Side-chain swaps in a minibinder against a fruit fly oligoribonuclease

The starting design is a 64-residue minibinder with two helices joined by a loop. It sits across the strands and neighbouring loops of a probable oligoribonuclease from the melanogaster group. Every structure and outcome here is computed, and none is measured.

Target: MSTDIVWIDMDNSGSDPETDLILNFACFITDKDGNIKSVGPYFAINHPEEKFYKSGSFQMSVARELGVLDRCRNSSVKPEQAEDLMLNYLKNNVPRKACPIAGPFIHIDRVFIKKHMPSVDDYLNHDFVHLINFPNASLAMILFFNEKC

Starting design: MISKEELGKIYKIAKYLAKLMYEIRKFMAKKAEETGEDIVILTEEEKEELRKIAKELYKEFFGD

Modelled complex:
């Protein structure tokens, strides 16, 4: 079992993995002390234009204002390519199912990964609570919003 | 059983990691904006700059 940590952060079009989209993706790997071991590719994901209008969520409004939607529209990275990029990054940097995951909304993000990137979900360690053992998604969300405001 | 002191330490660690993730995301988003590239991959020099940022942040939170 590795002590390295896989960090995942994404912007989603909302909070419902059945109807909402992954818009962009960032991933990096640290040791247990937070020292950066690897930084993965950062990309926005292209979706059919009509899919961007199905959600009127707060997340979508923020993504529009921050230019994330423009990056999605201009991106050549499709959802299946995004899954392959992430899987290949992980396979080159961590053992299968060895590293816990972490992130500001990791509980929600994991559900999106399970729905939209099943091969990535299968490669990742199942247990993310071991890593931070914190009230952790809520805390990270508060910190994230405070930085935005 | 978790004491107030242990909760405080856990909170400090969580805050450090959240801030670290934010700084990395900000760095990569800036490069994406400046270059217009679909897939941002950091150079070794840029990764080293992030490691310096992470090290200073660690020192800020943990006193080394």

On the binder's first helix, M21 nestles among target W7, D9, F28, G103 and P104, while R25 forms salt bridges with target D9 and D11. In the loop, binder V40 pairs backbone to backbone with target Y42. From the second helix, binder R51 hydrogen-bonds to the backbone of target I36.

All swaps are in the binder. Each candidate is compared with the parent, the best design so far.

Q: Binder K15 has no steady contact, and I39 rests against target V77 and L85. Is K15→Y/I39→R worth pursuing for binding?

A: No, it is predicted to bind far worse, and the starting design remains the parent. The candidate cannot be placed reliably on the target. A charged arginine probably suits those two nonpolar residues poorly, though the tyrosine may share the blame.

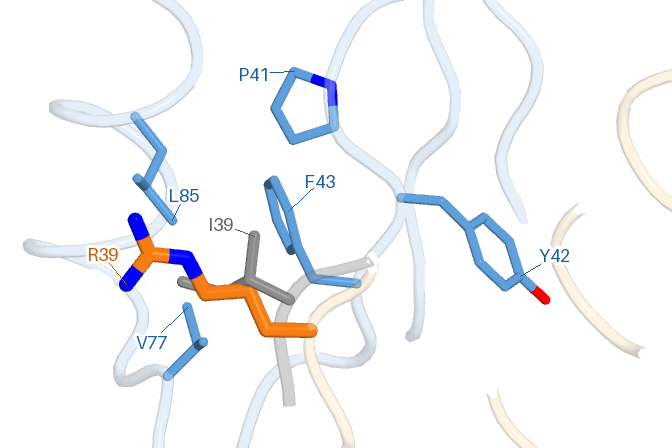
I39→R, with the old side chain gray, the new one orange, and target residues including V77 and L85 blue. Each close-up shows one of several predicted models, with close polar atoms joined by dashes; some don't hold up in repeat predictions, and the text doesn't count them.

Q: Binder K19 has no steady contact. D38 touches target S75 and hydrogen-bonds to the side chain and backbone of S76. If we make K19→E/D38→G, do we lose affinity?

A: Yes, predicted affinity falls. E19 finds no partner, and G38 makes a backbone hydrogen bond with target A44 instead. The binder shifts, gaining contacts with target F43 and V39 but losing some with I36 and Y42. Glycine has no side chain to hold S76, which may explain the slip.

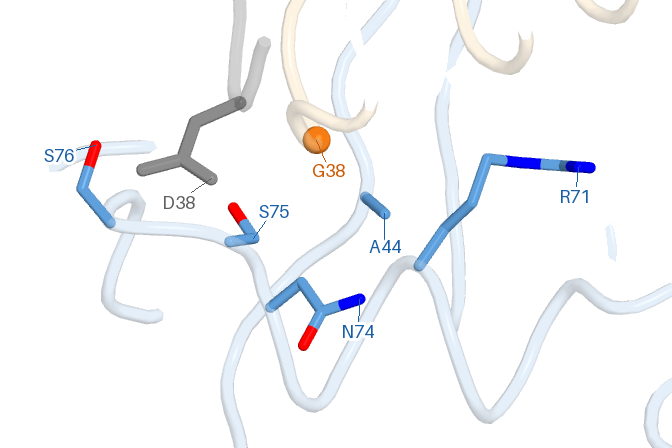
D38→G, shown with target A44, S75 and S76.

Q: Binder I39 lies against target V77 and L85. Predict the outcome of I39→T alone on complex formation.

A: Complex formation is predicted to be disfavoured, and no dependable binding position emerges. Threonine is branched like isoleucine but smaller and more polar, so this patch appears to need substantial hydrophobic cover.

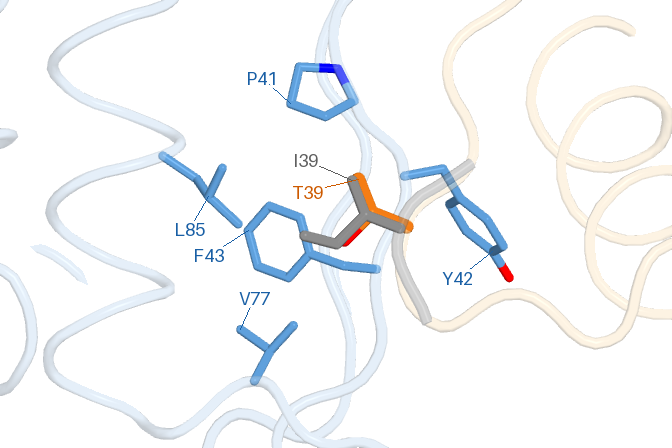
I39→T, shown with target F43, V77 and L85.

Q: Binder L17 touches target W7, and M28 touches target V39 and Y42. Is L17→F/M28→F worth pursuing?

A: Not for binding, which is predicted to be about the same, so the parent stays. F17 adds target G34 and F28 adds target A26. The binder shifts, and its K47 meets target V39, but I24 leaves target I36, and the packing of R25 and A29 against target Y42 is lost. Gains and losses may cancel.

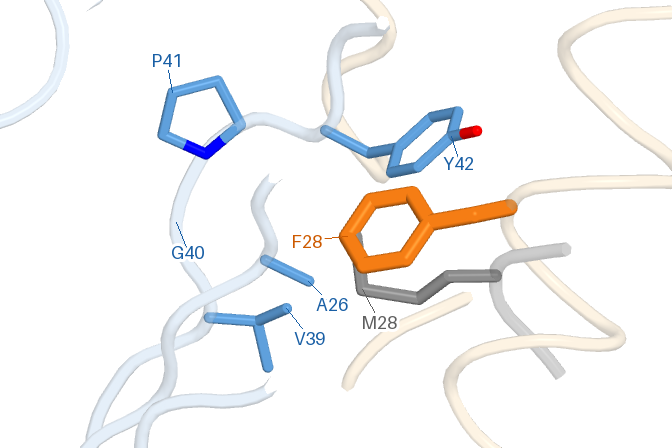
M28→F, shown with target A26, V39 and Y42.

Q: Binder K19 has no steady partner, while D38 engages target S75 and S76. If we make K19→E/D38→Y, do we lose affinity?

A: Yes, affinity is predicted to drop, and the binder's placement becomes uncertain. Tyrosine is probably too long to reproduce aspartate's close hydrogen bonds. K19→E accompanies both swaps at 38 so far, however, so its share is unknown.

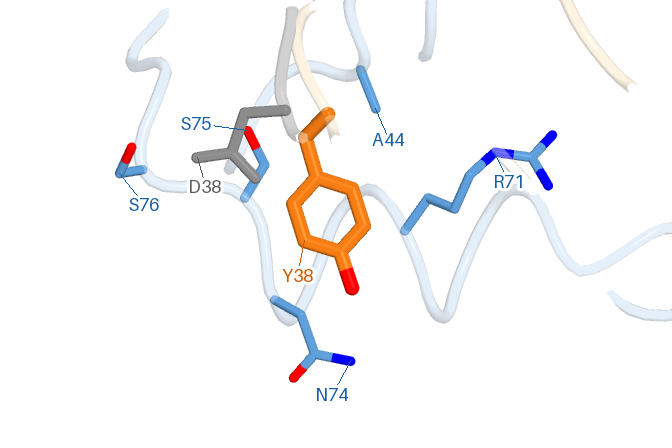
D38→Y, shown with target N74, S75 and S76.

Q: Binder Y11 leans on target L139. Predict the outcome of Y11→V on complex formation.

A: It is predicted to leave complex formation essentially unaffected, and the parent is kept. V11 has no steady contact, which suggests that the ring's contact with L139 contributes little.

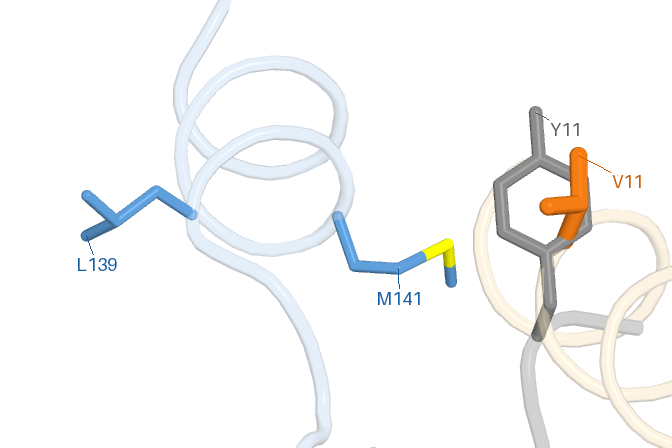
Y11→V, shown with target L139 and M141.

Q: Binder D38 engages target S75 and S76, and L50 only grazes target I36 and V39. Is D38→E/L50→K worth pursuing for binding?

A: No, modelled binding is worse, with no reliable arrangement of the complex. Glutamate keeps the charge but may overreach S76, while lysine brings a charge near nonpolar residues. Either could be responsible.

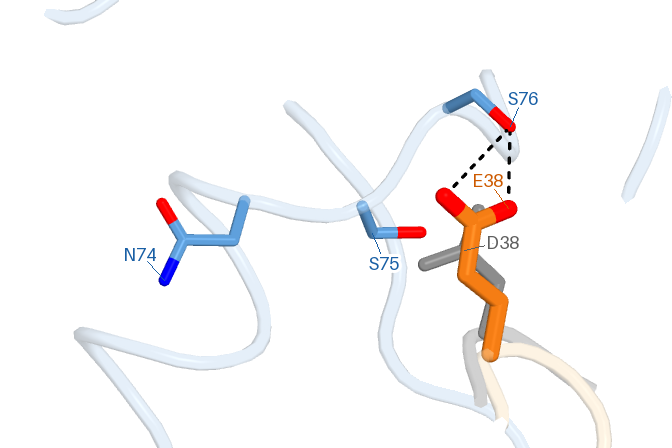
D38→E, shown with target N74, S75 and S76.

Q: Binder L20 brushes target G34, and A32 sits against target Y42. If we make L20→F/A32→I, do we lose affinity?

A: Yes, computed affinity falls, and the way the chains meet is unclear. Both swaps add bulk, so crowding is possible, but there are no trustworthy contacts to confirm it.

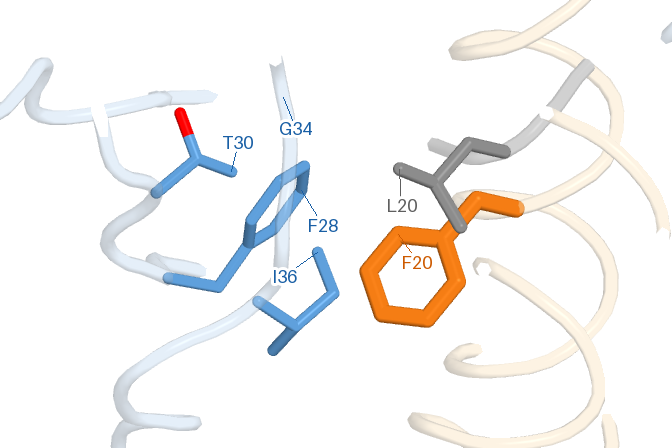
L20→F, shown with target F28, T30, G34 and I36.

Q: Binder M28 touches target V39 and Y42, and A29 also touches Y42. Predict the outcome of M28→L/A29→Q on complex formation.

A: Complex formation is predicted to be favoured, and this candidate becomes the parent. The binder shifts, with L28 keeping both contacts and Q29 hydrogen-bonding to target Y42 and R71. Glutamine's amide reaches partners that alanine cannot, and the less flexible leucine may fit more economically. Neither swap can be credited alone.

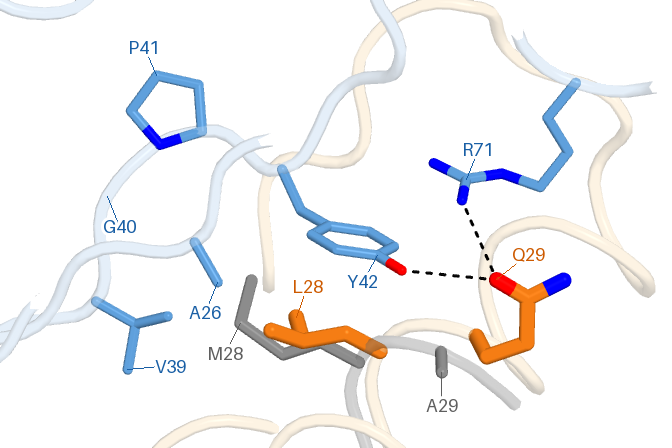
M28→L/A29→Q, shown with target V39, Y42 and R71.

Q: Binder K9 has no steady contact, and L50 skims target I36 and V39. Is K9→Y/L50→F worth pursuing for binding?

A: No, it is expected to bind worse. Y9 finds no partner, while F50 settles against target I36 and the binder shifts. The ring may disturb the fit, but the contacts do not explain the loss.

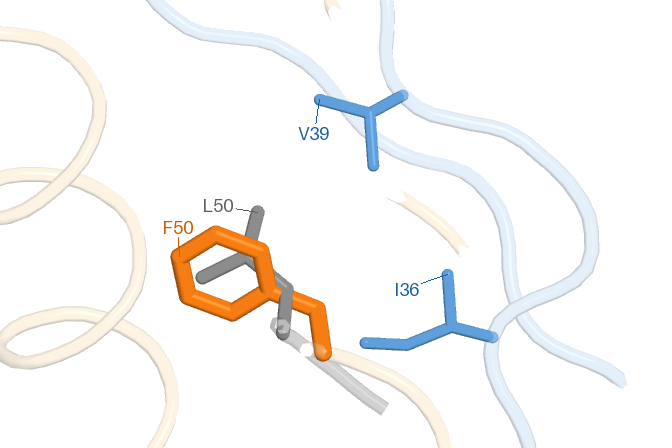
L50→F, shown with target I36 and V39.

Q: Binder L28 covers target V39 and Y42, and I39 covers target V77 and L85. If we make L28→N/I39→E, do we lose affinity?

A: Yes, predicted affinity falls steeply, and no credible docking emerges. Two hydrophobic contacts become polar at once, probably making them costly to bury. That fits the arginine and threonine results at 39, though the asparagine's part is not isolated.

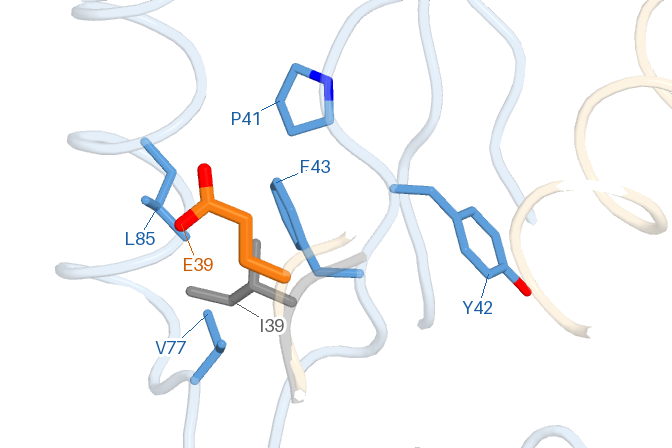
I39→E, shown with target F43, V77 and L85.

Q: Binder I24 touches target F28 and I36. Predict the outcome of I24→V on complex formation.

A: Complex formation is predicted to be favoured, giving a new parent. V24 keeps target F28 and releases I36. Meanwhile binder L20 reaches target F28, and binder Y58 reaches target D33. Removing one carbon may let the surrounding side chains settle closer.

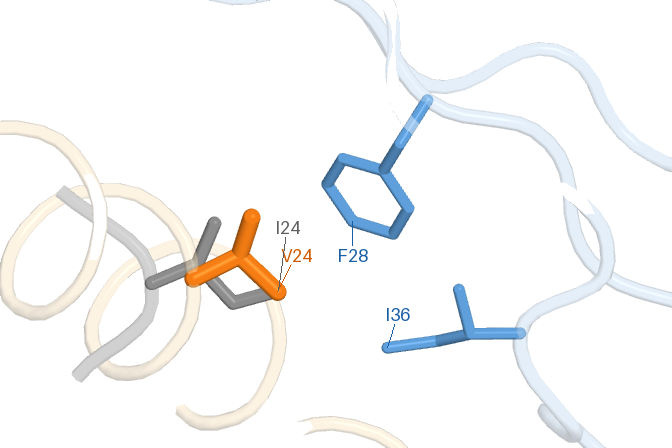
I24→V, shown with target F28 and I36.

Q: Binder I13 has no steady contact, and L17 now touches target W7 and L131. Is I13→T/L17→F worth pursuing for binding?

A: Yes, it is predicted to bind better and becomes the parent. T13 has no steady partner, while F17 trades target L131 for D33 and G34 and keeps W7. Binder L20 moves from target W7 to G34, and M21 gains target G103. Binder R25 gains a hydrogen bond to target Y42, while Q29 loses its bond to target R71.

The ring plausibly bridges W7 and the nearby loop. Yet L17→F brought no net gain alongside M28→F, so context or the threonine may matter.

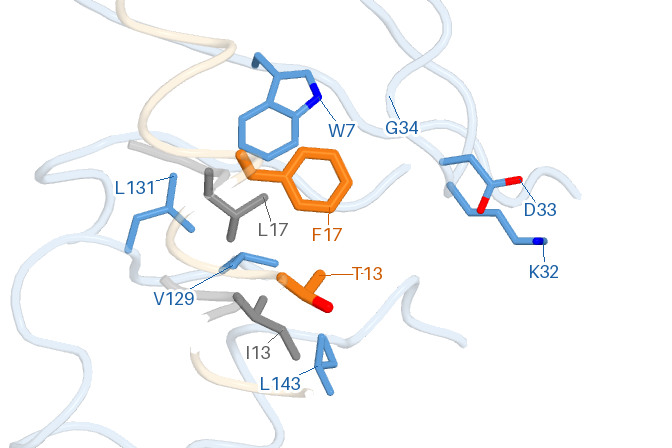
I13→T/L17→F, shown with target W7, D33, G34 and L131.

Q: Binder Q29 hydrogen-bonds to target Y42, and D38 engages target S75 and S76. If we make Q29→E/D38→S, do we lose affinity?

A: No, predicted affinity is roughly kept, and the parent stays. E29 touches target Y42 without the hydrogen bond. S38 gives up target S75 but still bonds to the side chain and backbone of S76. Set beside glycine, tyrosine and glutamate, this suggests that a short polar group matters more at 38 than charge.

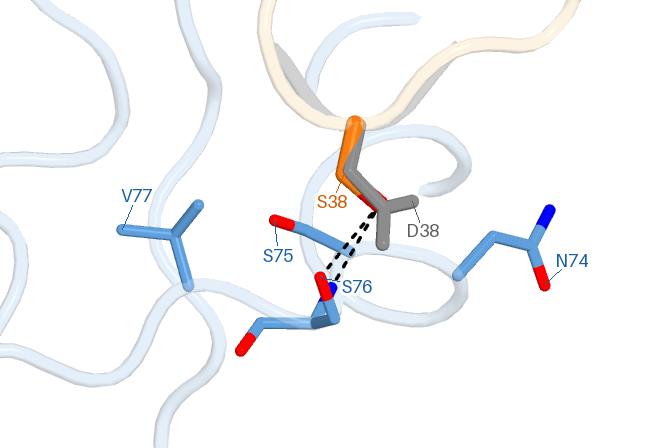
D38→S, shown with target S75, S76 and V77.

Q: Binder I41 now makes only glancing contact with target P41. Predict the outcome of I41→Y on complex formation.

A: It is predicted to leave complex formation about as it was, so the swap is not kept. Y41 lies against the proline, binder I39 also reaches it, and binder A14 meets target M141. These extra contacts may be too peripheral to help.

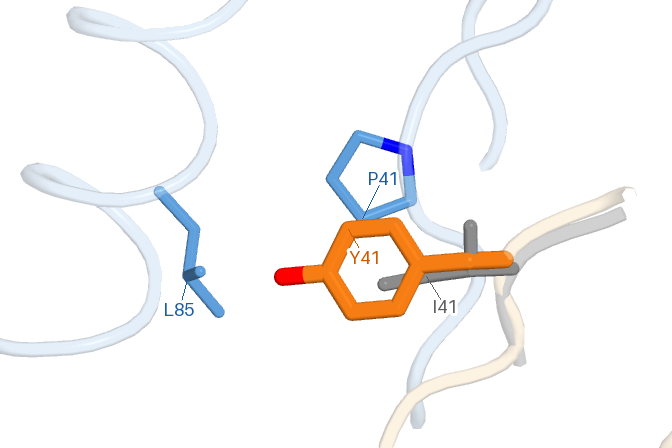
I41→Y, shown with target P41 and L85.

Q: Binder M21 sits among target W7, D9, F28, G103 and P104, and A32 touches target Y42. Is M21→P/A32→E worth pursuing?

A: Not for binding, which is predicted to be about unchanged, so the parent stands. P21 retains target W7, F28 and P104, while E32 keeps Y42 and forms a salt bridge with target R71. Binder Y16 moves its hydrogen bond from the backbone of target D33 to G34, and F17 reaches target I5. Binder Q29 loses its bond to target Y42, and I39 leaves target L85. Proline usually strains a helix, so the salt bridge may be offsetting a cost.

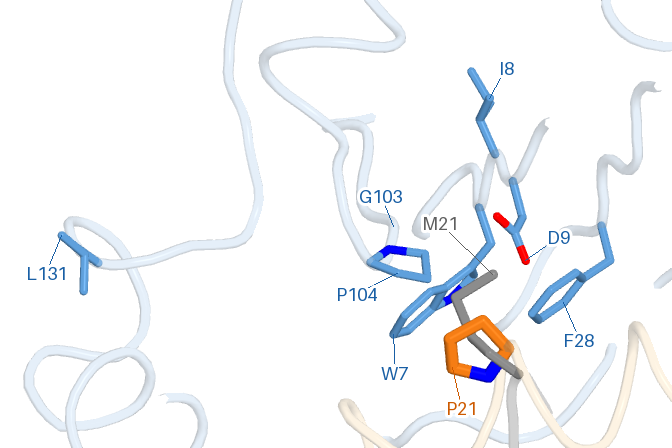
M21→P, shown with target W7, D9, F28, G103 and P104.

The best design overall carries I13→T/L17→F/I24→V/M28→L/A29→Q. It is predicted to bind far better than the start, with a confidently modelled interface.

Final design: MISKEELGKIYKTAKYFAKLMYEVRKFLQKKAEETGEDIVILTEEEKEELRKIAKELYKEFFGD

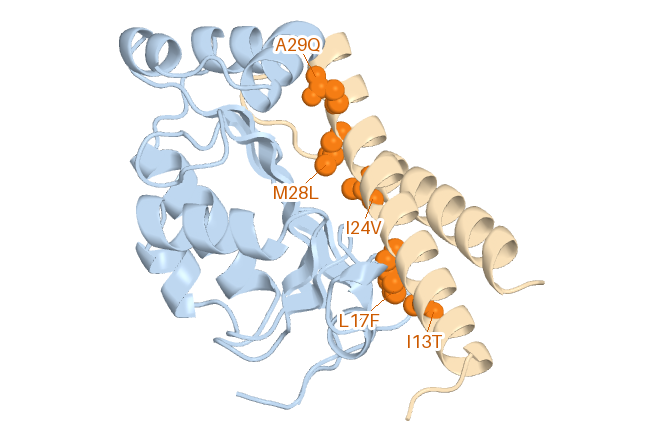
The final complex, with the target pale blue, the binder pale orange, and side chains that differ from the start as orange spheres.

The predictions favor a largely hydrophobic binding face with well-placed polar groups. The clearest preference is for a hydrophobic side chain such as isoleucine at binder 39, over target V77 and L85. Beside it, binder 38 seems to need a short hydrogen-bonding group, aspartate or serine, for target S76.

Along the first helix, the favored combination puts phenylalanine at 17 and methionine at 21 against target W7, and compact valine at 24 against target F28. Leucine at 28 covers target V39 and Y42, and glutamine at 29 hydrogen-bonds to Y42. Binder R25's salt bridges, V40's backbone pairing and R51's hydrogen bond persist in the final model, though no swap tests them. Binder 11 and 41 appear tolerant.

The predictions argue against polar or charged residues at binder 39. From paired swaps, and so less firmly, they also discourage glycine or long side chains at 38, asparagine at 28, lysine or phenylalanine at 50, and enlarging 20 and 32 together. A well-fitting side chain appears to serve this target better than one that simply touches more of it.